How can a small helical protein grip a surface where greasy side chains lie among acidic groups, histidines and exposed backbone? This site on the bacillithiol system redox-active protein YtxJ, from Cytophagales, poses that problem: covering nonpolar atoms is generally favorable, but polar groups that lose their water need new partners.

The target sequence is: MNWLKLTEIEQLEAIKKESANSPVLIFKHSTRCSISATSLAKFERNWNESLSKGIKPYYLDLIALRPISNQIAKEFSIEHQSPQALLIKDGKCIFDSSHMAISFDEIIRHA

The starting minibinder, 78 residues long, is: SAEEARRFAFRVVLYALNAVEALKKELRRERKDGSSFIPEARKKRLREEGIAQAAKAYGLSVATVRRYWDDLIPEFNQ

Predicted starting complex, target first:
């Protein structure tokens, strides 16, 4: 699986525009949390490019890049959770899940 | 021990989290417009329902489960 890296706050506007053409996934990962590590590993293991419906997967290290994590909650009006997956389409968050509920199969159902 | 009590509280909160996710899936299945979006106010109500389900499942008061939730969820969400 090949992650796009979300490392600059300016990328959020580009993500919103991009999501008009391809759904965008933002995976917020906590590098200090074992639940987050387990959830991320499960998501990566189940990722299948041919089934992904062209979703563009962005990875955010929310510990190192807290301001971006805060801006995501503000921009999309979604309460912060950790770990958290947000599915963005047409500039809006259309589905989110967190903790051990994060599932590749469920995310593609909503794409 | 304090460690055992924390592990128990963690299991109860995990049950509540899973109950909330099941409630979200049910809500999405019921929508005729195909929307997957759940407003934050609605999520708050589902959270209380999940807490209540965990309380019933473990024979605890809702107040006890809410206290476990309030103690542990902020730690996960750091």
């Amino acid at each position: 699986m090949n992650w796009l890296k979300l490392t600059e706050i300016e990328q959020l506007e580009a993500i919103k525009k991009e999501s008009a053409n391809s759904p965008v996934l933002i995976f917020k990962h906590s590098t200090r949390c074992s639940i987050s590590a387990t959830s991320l590993a499960k998501f990566e293991r189940n990722w299948n490019e041919s089934l992904s419906k062209g979703i563009k997967p962005y990875y955010l290290d929310l510990i190192a890049l807290r301001p971006i994590s805060n801006q995501i909650a503000k921009e999309f009006s979604i309460e912060h959770q950790s770990p958290q997956a947000l599915l963005i389409k047409d500039g809006k968050c259309i589905f989110d899940s967190s903790h051990m509920a994060i599932s590749f199969d469920e995310i593609i159902r909503h794409a | 021990s304090a460690e055992e009590a924390r592990r128990f509280a963690f299991r109860v909160v995990l049950y509540a989290l899973n109950a909330v996710e099941a409630l979200k899936k049910e809500l999405r299945r019921e929508r005729k417009d195909g929307s997957s979006f759940i407003p934050e106010a609605r999520k708050k109500r589902l959270r209380e329902e999940g807490i209540a389900q965990a309380a019933k499942a473990y024979g605890l008061s809702v107040a006890t489960v809410r206290r476990y939730w309030d103690d542990l969820i902020p730690e996960f969400n750091q």

All structures here are predicted, and every outcome comes from a computed score of the interface, with no experiment to confirm it. Each variant carries one or more swaps in the binder and is compared with the parent, the best design up to that point.

What does L17F do in the binder's first helix, where Leu17 rests against the target's His99? Predicted binding is much weaker, and the starting design stays the parent. The variant cannot be placed reliably on the target, so there are no contacts to explain the loss.

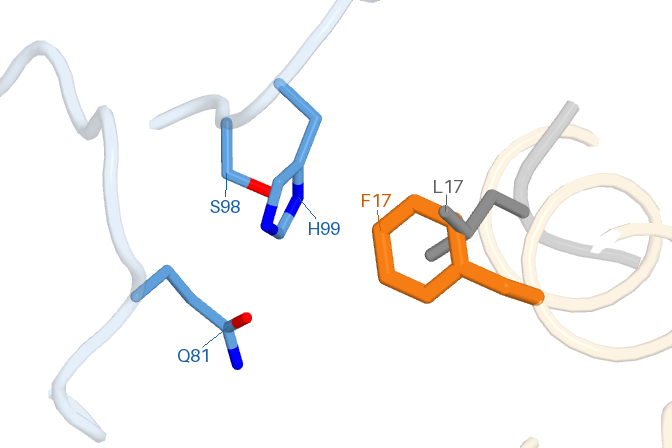
L17F is shown near target Gln81, Ser98 and His99, with the old side chain gray, the new one orange and target residues blue. Throughout, dashed lines are the polar contacts of just the one model drawn; the text goes by what most predictions agree on, which may be fewer bonds.

What happens when V13F, F37H and P74R come together? Binder Val13 and Pro74, in the first and third helices, have no steady partners, while loop residue Phe37 forms a backbone-to-backbone hydrogen bond with target Ile94.

The modelled interaction gets much stronger, and this variant becomes the parent. His37 keeps the backbone bond, and Arg74 makes no lasting contact. Phe13 settles against target Met100, as do binder Leu17 and Phe10, the latter leaving target Ile35. Binder Glu21 also comes near the like-charged target Glu106. A nonpolar cluster around the methionine plausibly drives the gain, though no swap is tested alone.

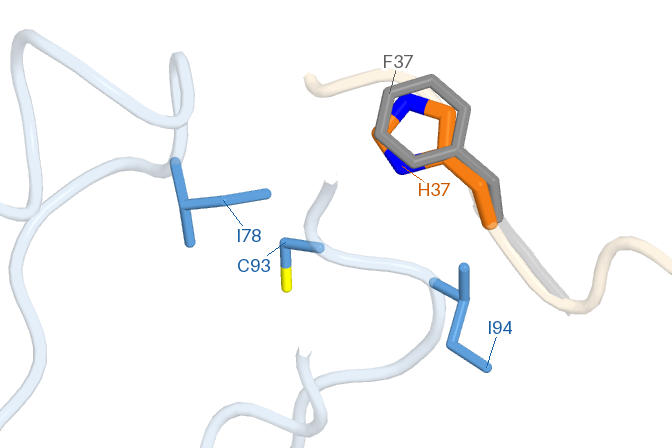
F37H is shown with target Ile78, Cys93 and Ile94.

How does the combination S36L, E40N and I73T fare? Binder Ser36, in the loop, lies against target Phe95 and His110 and hydrogen-bonds to the histidine. Glu40, in the second helix, leans on target Ile78 and Glu79 and bonds to the latter's backbone, while Ile73, in the third, meets target His99.

It is far inferior by the score. Leu36 touches only His110, without the hydrogen bond, and Thr73 hardly reaches His99. Asn40 bonds to the backbone of target Ser77 and Glu79 but gives up Ile78. The losses probably outweigh the new bond, although the blame cannot be divided.

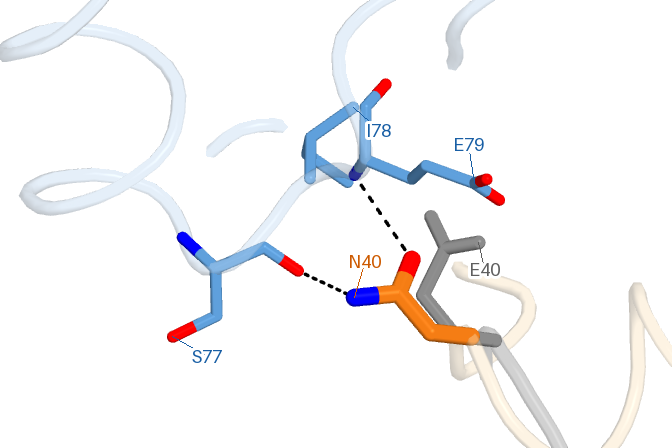
E40N is shown with target Ser77, Ile78 and Glu79.

What follows from F10Y, F13S and K43D, given that both binder phenylalanines contact target Met100 and Lys43, in the second helix, forms a salt bridge with target Asp96? Predicted affinity is far lower, and no dependable binding arrangement emerges. Serine would strip cover from the methionine and aspartate would face another negative charge, so either could contribute.

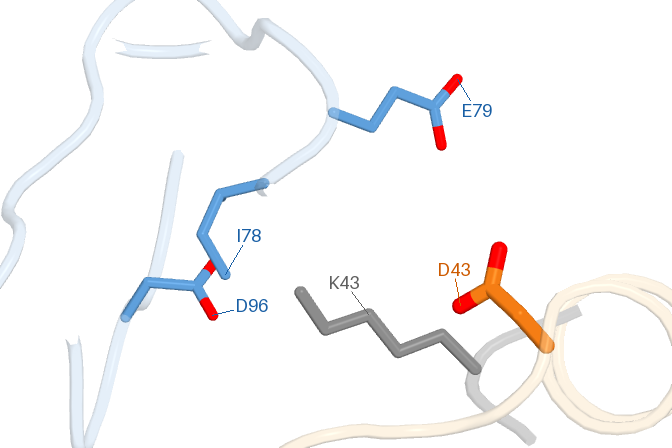
K43D is shown with target Ile78, Glu79 and Asp96.

What does S36W do alone, replacing the serine that nestles against target Phe95 and bonds to His110? The swap is expected to hurt. Trp36 loses both partners and merely grazes target Ile94. Binder His37 gains contact with target Ile78, and binder Arg47 a salt bridge with target Glu79, but these do not compensate. The indole seems too large for the serine's niche.

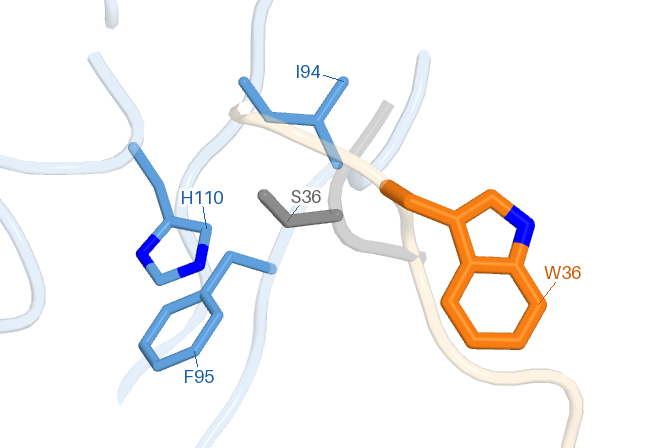
S36W is shown with target Ile94, Phe95 and His110.

How does N77S affect the third helix? Binder Asn77 hydrogen-bonds to target Gln81, His99 and the backbone of Ser82, and through its own backbone to His80.

The modelled interaction gets much weaker. That network disappears, leaving the new serine with a backbone bond to target Arg66. Asparagine's amide can donate and accept hydrogen bonds in several directions, and a shorter hydroxyl side chain probably cannot span the same partners.

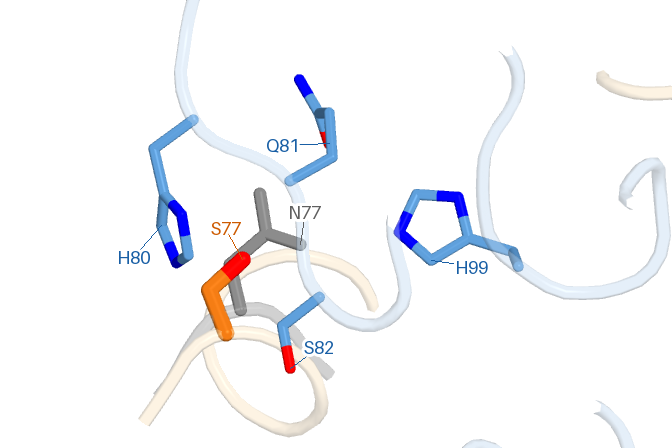
N77S is shown with target His80, Gln81, Ser82 and His99.

What about the charge reversal E40K? Binder Glu40 sits close to the negative charge of target Glu79, while bonding to its backbone and touching Ile78.

Predicted binding is far weaker. Lys40 finds no steady partner, so no salt bridge replaces the lost contacts. Glutamate's fit and its ability to accept a backbone hydrogen bond apparently matter more than the nearby like charge.

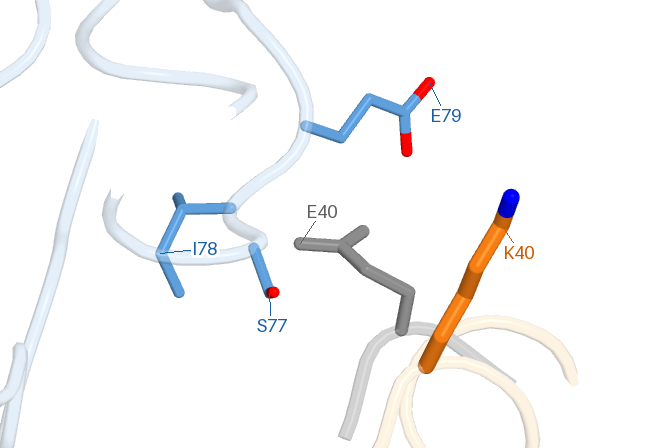
E40K is shown with target Ser77, Ile78 and Glu79.

How does E40Y fare, putting an uncharged ring where the same glutamate meets target Ile78 and Glu79? By the score it is greatly inferior to the parent. Tyr40 only brushes Glu79, and the backbone bond is gone. Removing the repulsion seems to be worth little when the replacement cannot reproduce the geometry.

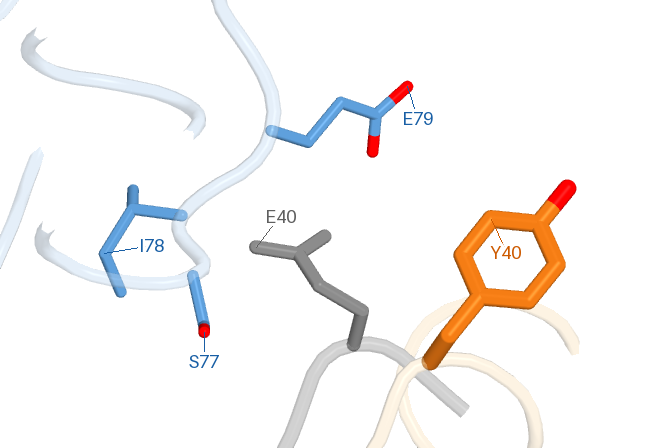
E40Y is shown with target Ser77, Ile78 and Glu79.

What comes of F13Y, E40I and K43I, at positions that respectively engage target Met100, the Ile78 and Glu79 pair, and Asp96? Predicted affinity is much lower, and the complex is too uncertain for its contacts to be read. Isoleucine can supply neither the side-chain hydrogen bond nor the salt bridge, a likely cause, while the tyrosine's effect remains unknown.

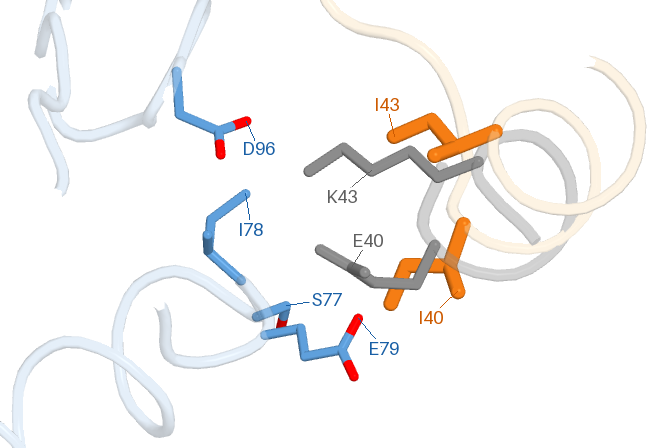
E40I and K43I are shown with target Ser77, Ile78, Glu79 and Asp96.

What does L17F do in the present parent, where binder Leu17 lies against target Met100? Predicted binding is stronger, and the swap is carried forward into a new parent. Phe17 spreads across target His99, Met100 and Ala101. Binder Phe10 and Ile73 lose their contacts with Met100 and His99 respectively, and binder Glu21 is no longer close to target Glu106.

The broad ring probably covers this target loop more fully than leucine. Since the same swap is strongly unfavorable in the starting design, its value depends on the background. Phe13, one helical turn away, may help position it, but that is an inference.

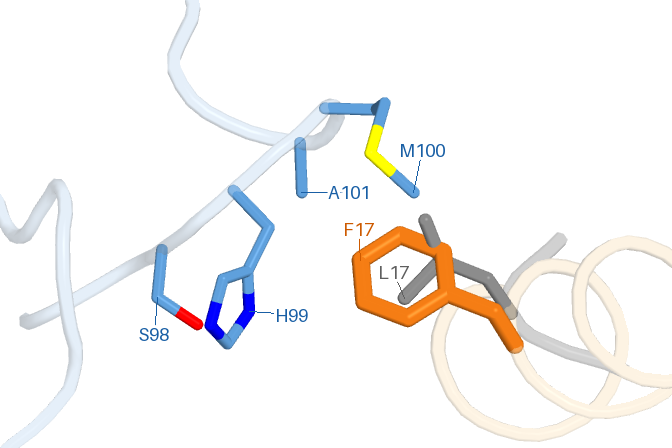
L17F is shown with target Ser98, His99, Met100 and Ala101.

How does the first helix respond to L14E, F17I and E21I? Binder Leu14 skims target Met100, Phe17 covers His99 through Ala101, and Glu21 rests on Ala101.

Together these swaps are expected to hurt badly. Glu14 has no stable contact, Ile17 retains only Met100, and Ile21 still meets Ala101. Reduced coverage at position 17 is a reasonable explanation, though a new charge beside the nonpolar cluster may add to the cost.

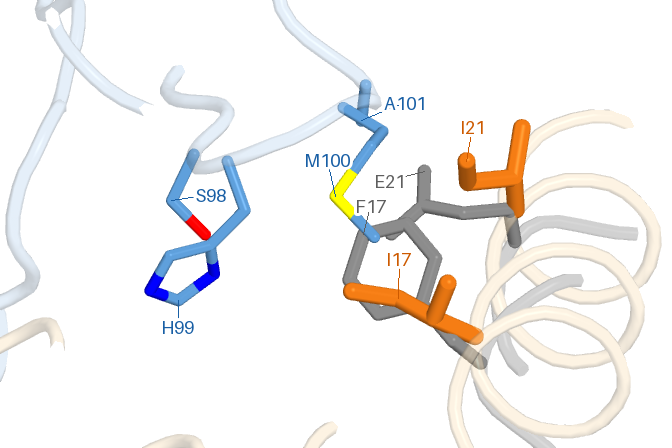
F17I and E21I are shown with target Ser98, His99, Met100 and Ala101.

What is the effect of N77T, at the asparagine that bonds with target His80, Gln81, Ser82 and His99? Predicted affinity drops sharply. Thr77 makes only glancing contact with His80 and Ser82. As with serine, a short hydroxyl side chain appears to lack the amide's reach and bonding pattern.

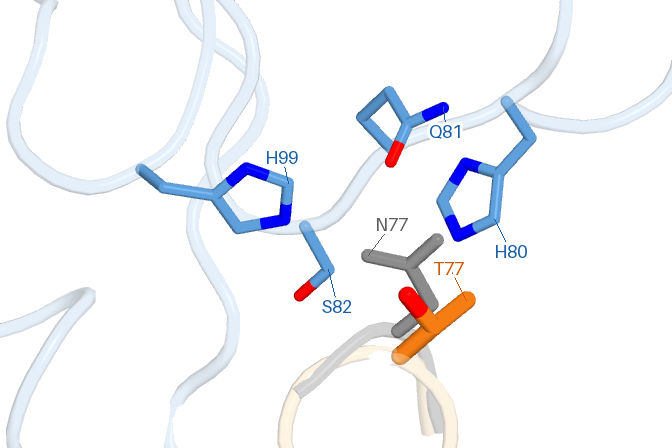
N77T is shown with target His80, Gln81, Ser82 and His99.

What does F76R do next door, where binder Phe76 lies against target Ile35 and His99 and its backbone bonds to Ser82? The modelled interaction becomes far weaker. Arg76 preserves the backbone bond and the Ile35 contact but loses His99. A flat, neutral ring probably fills this partly nonpolar space better than a flexible, charged chain.

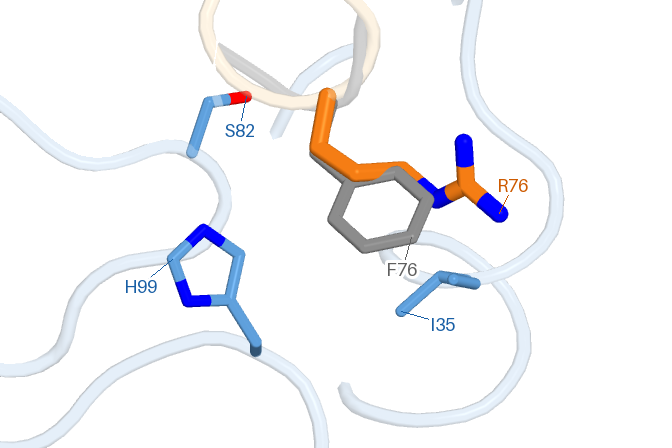
F76R is shown with target Ile35, Ser82 and His99.

How do R28K, H37F and E40K act together? Binder Arg28, in the first helix, lies on target Phe95 and pairs with Glu106. His37 holds the backbone bond to target Ile94, and Glu40 engages target Ile78 and Glu79.

The variant scores as far inferior. Lys28 keeps the salt bridge but not Phe95, neither Phe37 nor Lys40 holds a steady contact, and binder Lys43 loses target Asp96. E40K is very costly alone in the previous parent and may explain much of this. Phe37 makes the backbone bond in the starting design, so that bond does not require histidine.

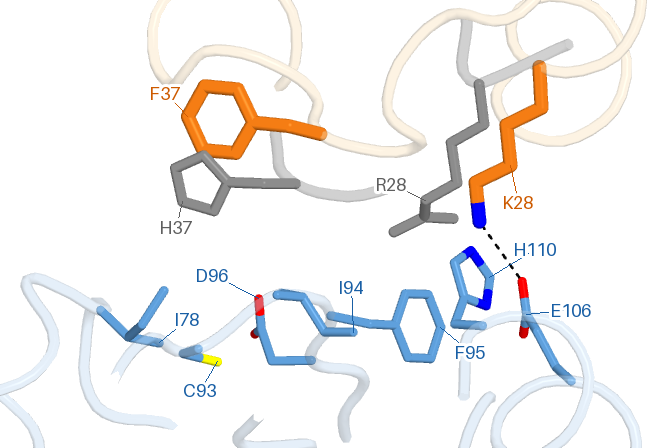
R28K and H37F are shown with target Ile78, Cys93, Ile94, Phe95, Asp96, Glu106 and His110.

What happens with R47K in the second helix, where binder Arg47 lightly touches target Glu79? Predicted binding is essentially unchanged, and the parent is retained. Lys47 has no persistent partner. Presumably little is at stake when a marginal contact goes and the positive charge stays.

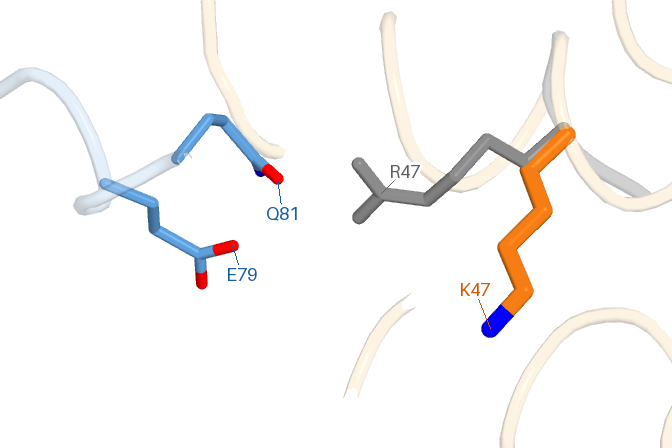
R47K is shown with target Glu79 and Gln81.

Where do S36F, E40K and K43F lead? The binder's serine meets target Phe95 and His110, its glutamate meets Ile78 and Glu79, and its lysine pairs with Asp96.

Predicted affinity is much lower. Phe36 only skims target Ile94, Phe95 and His110, Lys40 scarcely reaches Glu79, and Phe43 has no steady contact. Losing polar bonds all along this stretch is the likely cause, though the individual costs cannot be separated.

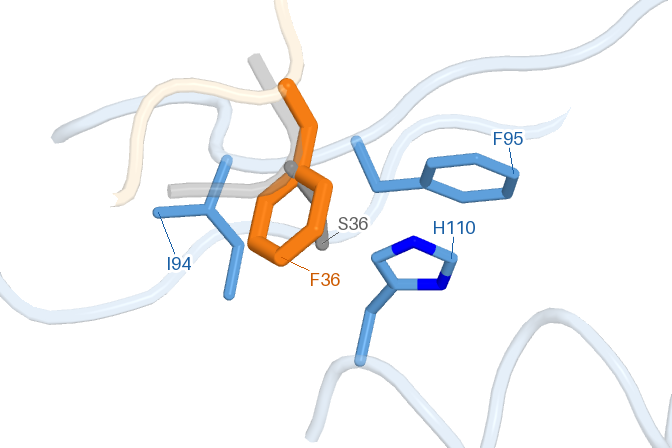
S36F is shown with target Ile94, Phe95 and His110.

What results from E21W, S36Y and R47H, when binder Glu21 contacts target Ala101, Ser36 sits against Phe95 and His110, and Arg47 grazes Glu79? The modelled interaction gets much weaker, and the binder's placement is too uncertain to interpret. Crowding at position 36 would fit the other large replacements there, but the accompanying swaps may also matter.

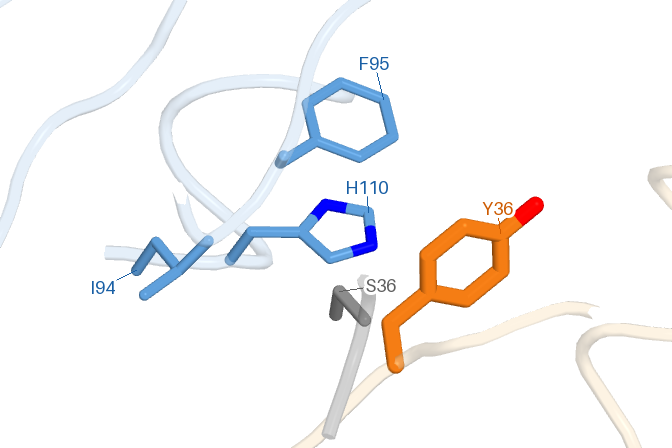
S36Y is shown with target Ile94, Phe95 and His110.

The best design overall carries V13F, L17F, F37H and P74R. Its interface is modelled with confidence, and its predicted binding is far stronger than that of the starting design.

Its sequence is: SAEEARRFAFRVFLYAFNAVEALKKELRRERKDGSSHIPEARKKRLREEGIAQAAKAYGLSVATVRRYWDDLIREFNQ

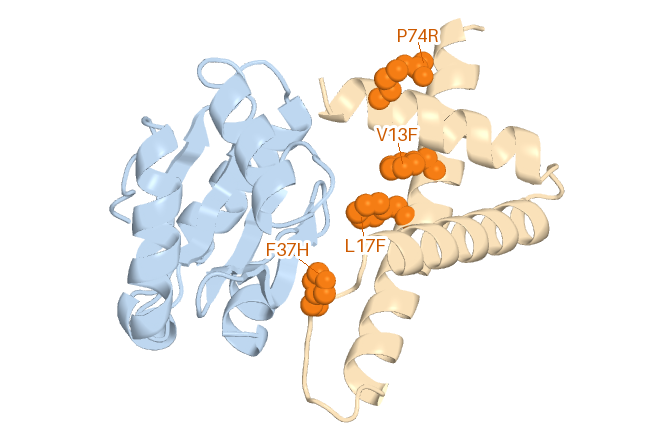
The whole final complex is shown with the target pale blue, the binder pale orange and the side chains that differ from the start as orange spheres.

The predictions favor a binder that covers the target loop from His99 to Ala101 with aromatic rings. Binder Phe13 meets Met100, Phe17 spans the loop, and Phe76 links His99 with target Ile35. Phe17 is expected to help only once the earlier swaps are present, and the separate contributions of Phe13, His37 and Arg74 remain unresolved.

Around those rings, the predictions favor closely fitted polar groups. The binder does best with an asparagine amide at 77 for target His80 through Ser82 and His99, a small serine at 36 for target Phe95 and His110, and glutamate at 40 for the backbone of target Glu79. Binder Lys43 and Arg28 supply salt bridges to target Asp96 and Glu106, and the backbone at 37 pairs with target Ile94, although none of these is tested alone. Position 47 tolerates lysine. The changes to avoid are bulk at 36, short hydroxyl side chains at 77, arginine at 76, and trading away Glu40's hydrogen bond merely to remove a nearby like charge.